A helical glutamate of the target, a bacterial cold-shock protein, sat where the heavy and light chains of an antibody Fv both reached it. All structures and binding effects described here were predicted by computation, not measured.

Target sequence: MITGTVKFFNADKGYGFITPESGGGDAFVHISAVERAGMSTLNKDQRVSYEMETDRRGKTSAVNLQAA

Starting Fv: VH: QVQLVQSGAEVKKPGASVKVSCKASGYTSTYRLFHWVRQAPGQGLEWMGYINLNDGVTKYNEKFKGKATMTSDTSASTAYMELSSLRSDDTAVYYCARLSPSAIGFDYWGQGTTVTVSS VL: DIVMTQSPSTLSASVGDRVTITCKASQSIDEFLAWYQQKPGKAPKLLISDADTLASGVPSRFSGSGSGTEFTLTISSLQPDDFATYFCQQSFTGTKTFGQGTKLEIK

Predicted starting complex, target first:
Amino acid sequence: MITGTVKFFNADKGYGFITPESGGGDAFVHISAVERAGMSTLNKDQRVSYEMETDRRGKTSAVNLQAA
Amino acid sequence: QVQLVQSGAEVKKPGASVKVSCKASGYTSTYRLFHWVRQAPGQGLEWMGYINLNDGVTKYNEKFKGKATMTSDTSASTAYMELSSLRSDDTAVYYCARLSPSAIGFDYWGQGTTVTVSS
Amino acid sequence: DIVMTQSPSTLSASVGDRVTITCKASQSIDEFLAWYQQKPGKAPKLLISDADTLASGVPSRFSGSGSGTEFTLTISSLQPDDFATYFCQQSFTGTKTFGQGTKLEIK
Repeated sequence: MITGTVKFFNADKGYGFITPESGGGDAFVHISAVERAGMSTLNKDQRVSYEMETDRRGKTSAVNLQAA
Repeated sequence: QVQLVQSGAEVKKPGASVKVSCKASGYTSTYRLFHWVRQAPGQGLEWMGYINLNDGVTKYNEKFKGKATMTSDTSASTAYMELSSLRSDDTAVYYCARLSPSAIGFDYWGQGTTVTVSS
Repeated sequence: DIVMTQSPSTLSASVGDRVTITCKASQSIDEFLAWYQQKPGKAPKLLISDADTLASGVPSRFSGSGSGTEFTLTISSLQPDDFATYFCQQSFTGTKTFGQGTKLEIK
């Protein structure tokens, strides 16, 4: 599990970014991961834990979100 | 085994309101978002919105704002949807459903509640 | 809202046939698409998630493909149990939308 802070999230467009505490590049998060976690949205500066998943197209995103 | 059990069929006159319930059983700690989907007779599926049982936060499809009001009772693991100012074109089957925790799509559906609006 | 357009609206086929149903999105939805089967009087049943992944318990004769704006559901050899209505559904945005449905009838 990685811990990060939500940079922004736009529920209408269906995506946002999380800045990891460990440094490195921001993590893309799609609304489907937020919904799977039982959350309605993410808020700017919200602290979350997550895992990174790479899909079959080589795109990475945050999944398995939890409150941190 | 997760189950979504809905309240029974309703027959209403135009202008009345109706409240449909959806109770989750089998587990409750991770089951937070209850989605509502309607299907008019012989028609397709329309997503209506959801309610988060933990905090009561809702999201509505714009088409149903003012028609539908979603509420919840977290201690009973139950979501409600009230339809107001009923018209004949509100006649439909109303489903509650759960998004899969691991995939795209609704993996559990209630049995549906038929609401018939006739004079 | 993202419009999901299915074709054909009705398809007549025989047991053993290979059939393909198409779903088009009005904008790219990447792989955020599901397919459902619905029989009369029953709730929809999830068949395919993430455009190409079979849901649990779904026979391997069902398959999905596509990404972006165009998606297909294929049944490689129709069985009697497969005559139903099929829906696609996008989950790319917060507002979920379904295709209008494809009714698969016995010829």

Numbering runs sequentially along each chain, not by an antibody scheme. The glutamate, target E35, initially paired with light K96 and lay against heavy L33 and L99. The heavy chain also covered target A37, G38 and S40, while light F32 and F92 met target H30.

In round 1, following heavy S102R/I104L and light F92L, the Fv was predicted to bind far more weakly. Light F92 had rested on target H30 and hydrogen-bonded to it through the backbone, whereas both heavy residues had only grazed the helix. The variant could not be placed reliably, leaving the cause open. The starting design remained the current lead.

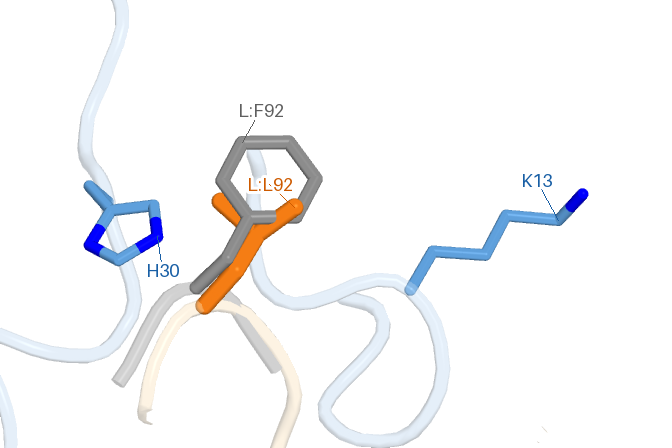
Light F92L near target K13 and H30, with the old side chain gray, the new one orange and target residues blue. Dashes in these pictures mark polar contacts in a single prediction; the text follows the consensus of the predictions, so the two can differ.

In round 2, predicted binding by the heavy L33F variant surpassed that of the current lead. This CDR-H1 leucine had contacted only target E35, but phenylalanine also covered G38, M39 and S40, suggesting that a broad ring suited this surface. Nearby hydrogen bonds rearranged, and the edit was kept.

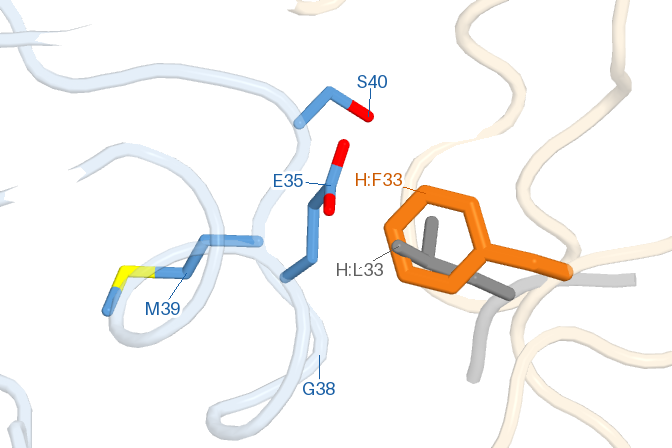
Heavy L33F with target E35, G38, M39 and S40.

In round 3, modelled engagement by the variant carrying heavy D55R and light S28R/F32M waned sharply. Heavy D55 had hydrogen-bonded to target S40 and light F32 had lain against target H30 and S32, while light S28 had no stable partner. No dependable complex emerged to explain the loss, and the edits were dropped.

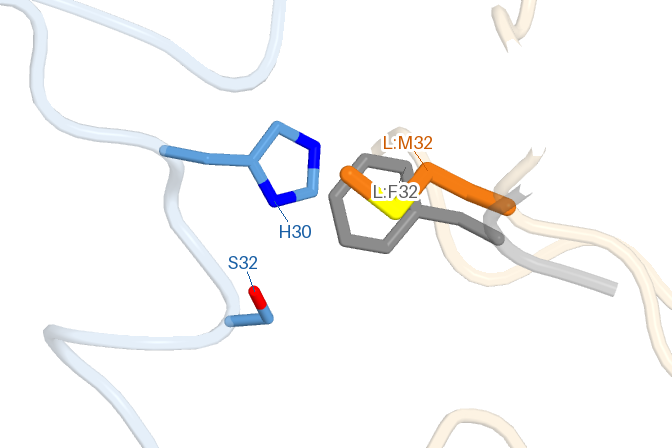
Light F32M with target H30 and S32.

With heavy Y31Q, in round 4, the Fv was expected to bind more tightly. The CDR-H1 tyrosine had made no lasting contact, whereas glutamine settled against target R36, perhaps helped by its slimmer, flexible side chain. It was carried forward.

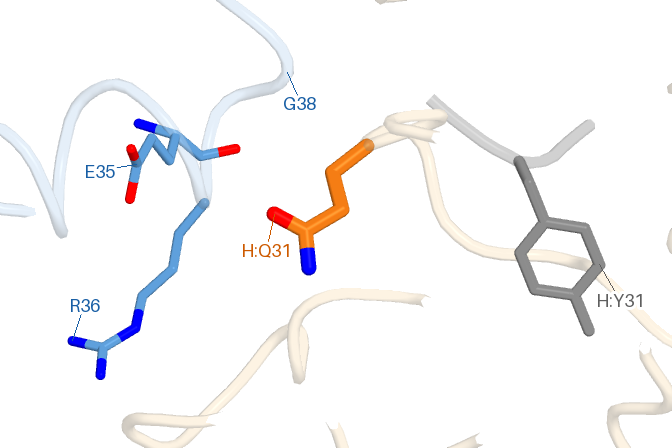
Heavy Y31Q with target E35, R36 and G38, the old binder overlaid on the new pose.

In round 5, following heavy T30Y/Y50I and light T53D, predicted binding weakened. Heavy I50 gave up the tyrosine's packing against target S40, and neither other new residue found a steady partner. Losses elsewhere included the salt bridge from light K96 to target E35, which may have contributed. The set was discarded.

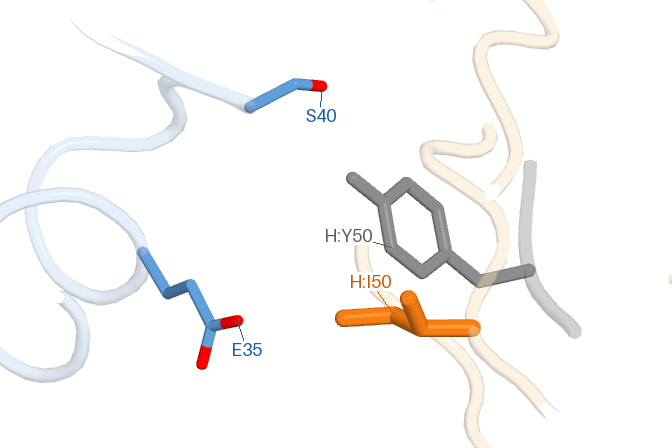
Heavy Y50I with target E35 and S40.

In round 6, computed binding with heavy D55E/L99H and light G94A surpassed that of the current lead. The longer heavy E55, in CDR-H2, reached target M39 and hydrogen-bonded to S40. Heavy H99 added a hydrogen bond to target E35, and light A94 packed against target A11 while preserving their backbone bond. Any of these could have helped, and all were kept.

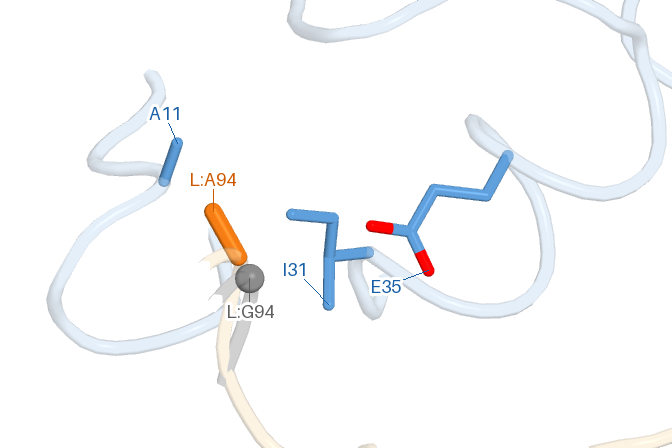
Light G94A with target A11, I31 and E35.

In round 7, predicted engagement by the light D30N/K96G variant fell steeply. Light D30 had only brushed target K59, but glycine at light 96 removed the charge paired with target E35. That seemed the likelier cause, though no reliable structure confirmed it. Neither edit was retained.

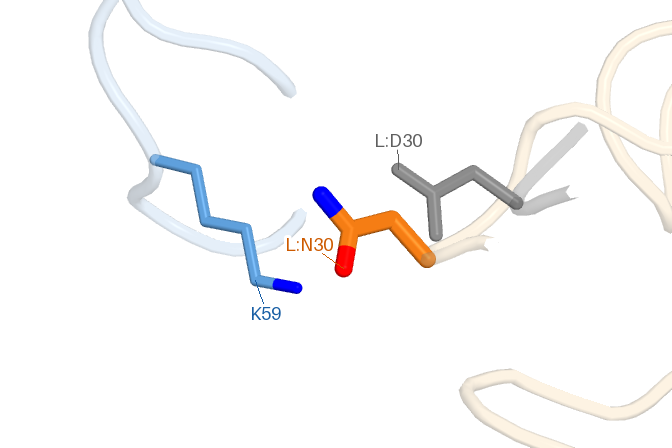
Light D30N with target K59.

With heavy V57D/P101S, in round 8, the Fv was expected to bind more tightly. Two marginal contacts became hydrogen bonds, from heavy D57 to target S40 and from the heavy S101 backbone to target R36. Together these apparently outweighed losses elsewhere, including the salt bridge from light E31 to target R57. Both edits were adopted.

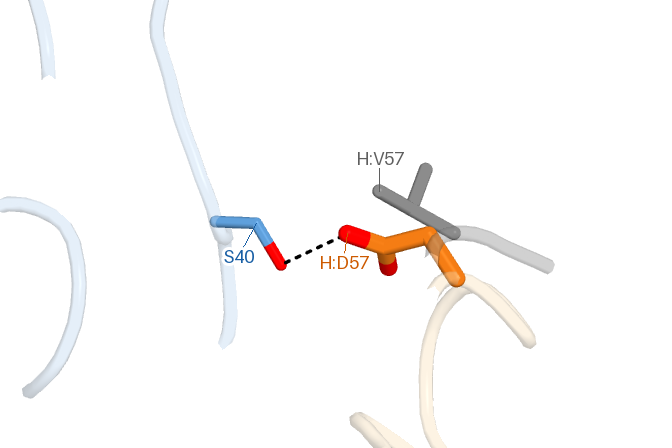
Heavy V57D with target S40.

In round 9, following heavy S102T, the Fv was predicted to bind about as strongly as before. Both residues merely skimmed target R36 from CDR-H3, so the added methyl seemed to have little to touch. Serine stayed.

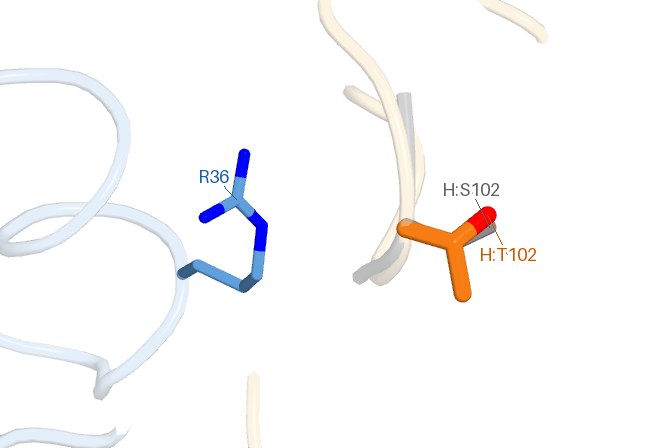
Heavy S102T with target R36.

In round 10, modelled binding with heavy E55M/S101Q and light A94W trailed that of the current lead. The heavy edits forfeited hydrogen bonds to target S40 and R36. The bulky tryptophan gained a hydrogen bond to target D12 but lost the backbone bond to A11, and heavy K59 lost its salt bridge to target D12. These polar losses probably dominated, and the edits were dropped.

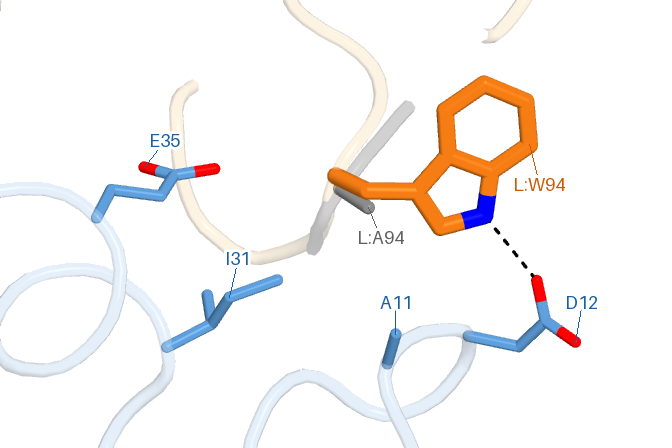
Light A94W with target A11, D12, I31 and E35.

In round 11, predicted engagement with heavy Q31F/H99L and light F32Y persisted essentially unchanged. Both new heavy residues lay against target E35, and light Y32 kept a ring on target H30. The added contacts brought no evident net gain, so the current lead stood.

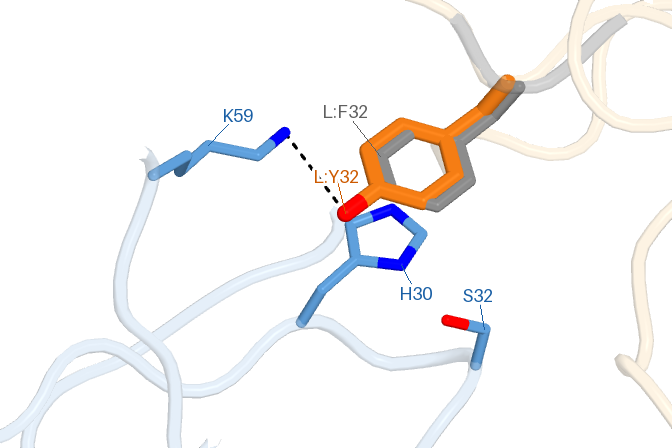
Light F32Y with target H30, S32 and K59.

With light F32Q/T93D, in round 12, the Fv was expected to bind far less tightly. Glutamine still met target H30 and added a hydrogen bond to S32, but aspartate lost the threonine's packing against target D12 and K13. Its CDR-L3 neighbours lost their backbone bonds to target H30 and A11, possibly because target D12 repelled the new acid. The pair was discarded.

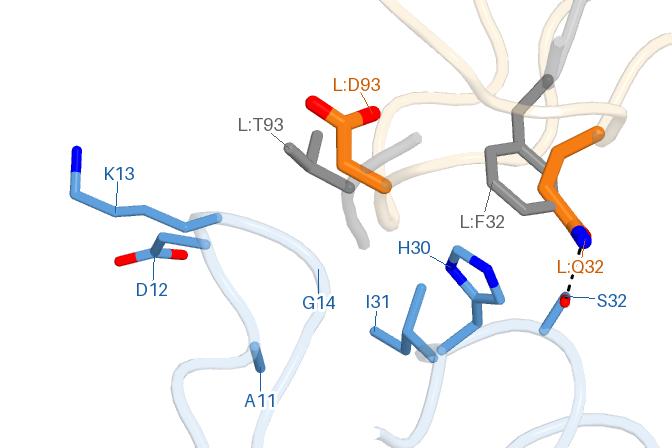
Light F32Q/T93D with target A11 to G14 and H30 to S32.

In round 13, following heavy R32P/D107L and light F32H, predicted binding strengthened. Proline rested on target G38, where arginine had made no stable contact, and histidine added a hydrogen bond to the ring packing at target H30. Heavy 107 stayed out of contact. Elsewhere, heavy I104 met target S32 and E35, while heavy E55 released target M39 and S40. The edits advanced together, their separate contributions unresolved.

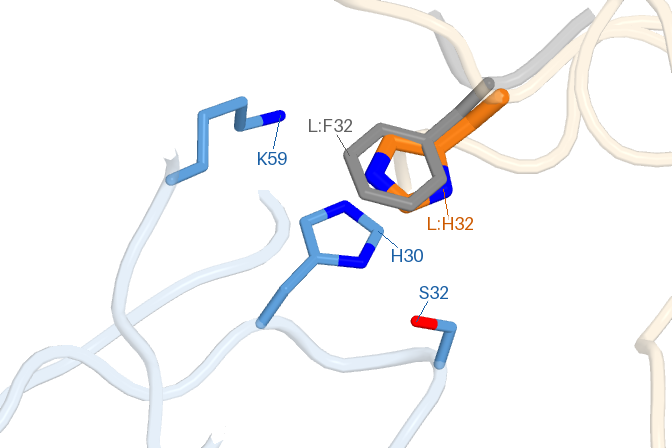
Light F32H with target H30, S32 and K59.

In round 14, computed binding by the light H32Y variant trailed that of the current lead. Tyrosine covered target H30 and S32 but lacked the hydrogen bond to H30, suggesting that this bond was worth more than a larger ring. Histidine was retained.

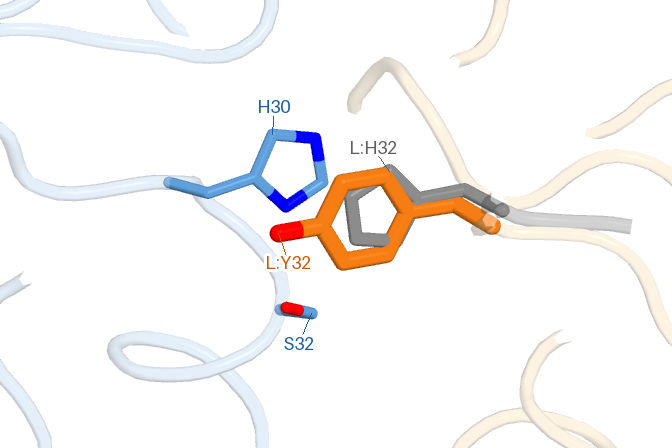
Light H32Y with target H30 and S32.

In round 15, modelled engagement by the heavy A103T variant held roughly steady. Alanine and threonine alike only grazed target R36, consistent with a peripheral CDR-H3 position. The edit was not taken up.

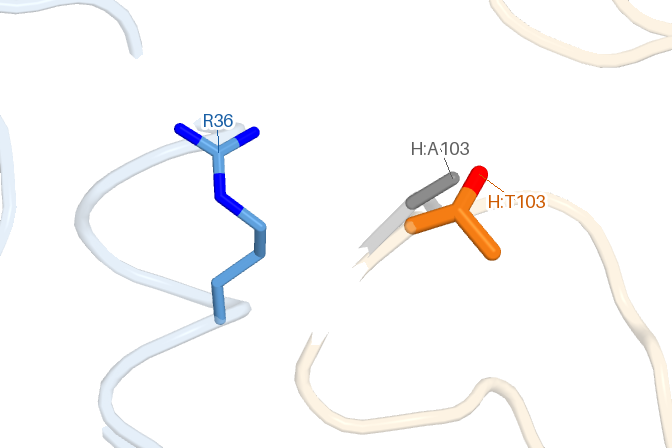
Heavy A103T with target R36.

With heavy D57V, in round 16, the Fv was expected to bind about as tightly. The reversion exchanged a hydrogen bond to target S40 for packing, while heavy Y50 and E55 formed their own bonds to that serine, perhaps compensating. Aspartate stayed.

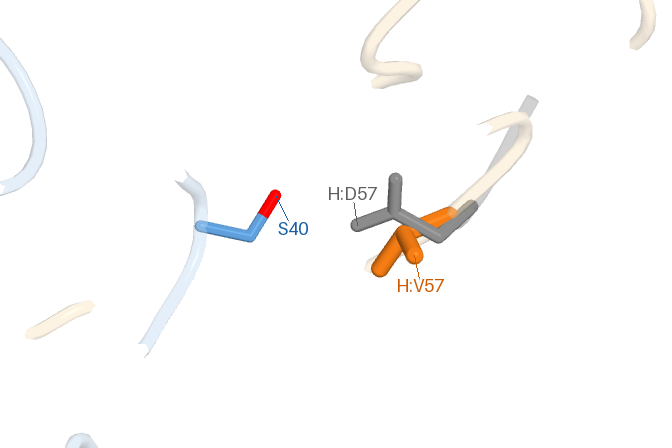
Heavy D57V with target S40.

In round 17, following heavy Y50S and light K96Y, the Fv was predicted to bind far more weakly. The small serine no longer reached target S40, and tyrosine offered target E35 a hydrogen bond in place of a salt bridge. CDR-L3 also lost contacts with target A11 and D12. Either edit could have been responsible, and neither was kept.

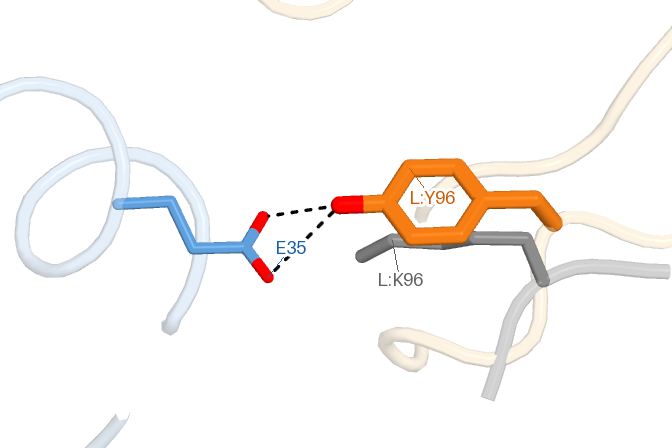
Light K96Y with target E35.

The best design overall came from round 13 and carried heavy Y31Q/R32P/L33F/D55E/V57D/L99H/P101S/D107L and light F32H/G94A. Its interface was modelled with confidence, and its predicted binding far exceeded that of the start.

Final Fv: VH: QVQLVQSGAEVKKPGASVKVSCKASGYTSTQPFFHWVRQAPGQGLEWMGYINLNEGDTKYNEKFKGKATMTSDTSASTAYMELSSLRSDDTAVYYCARHSSSAIGFLYWGQGTTVTVSS VL: DIVMTQSPSTLSASVGDRVTITCKASQSIDEHLAWYQQKPGKAPKLLISDADTLASGVPSRFSGSGSGTEFTLTISSLQPDDFATYFCQQSFTATKTFGQGTKLEIK

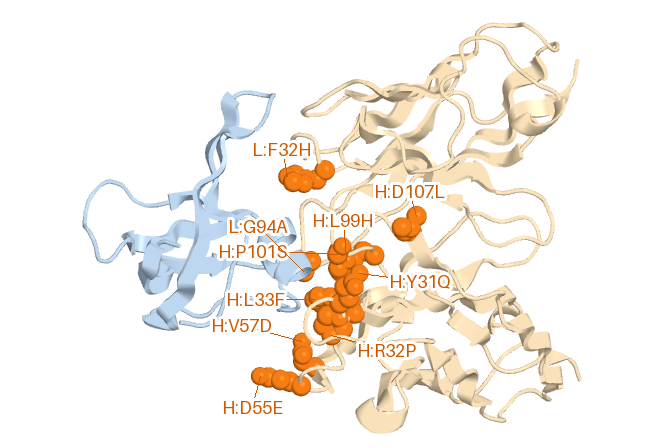
The final complex, with the target pale blue, the Fv pale orange and side chains differing from the start as orange spheres.

Taken together, the predictions favored a positive charge at light 96 facing target E35, a broad ring at heavy 33 over target E35 and G38 to S40, and a hydrogen-bonding histidine at light 32 against target H30. Around target G38 and S40, they favored heavy Y50 with polar neighbours such as heavy N52 and N54, although heavy 57 accepted aspartate or valine. Target D12 and R56 were met by opposite charges at heavy 59 and light 52. In CDR-L3, the preferred arrangement was an aromatic light 92, a neutral light 93 and a small light 94, preserving backbone bonds to target H30 and A11. The changes to avoid, inferred only from combined edits, were removing the charge at light 96, shrinking heavy Y50, and placing an acid or a bulky ring beside target D12.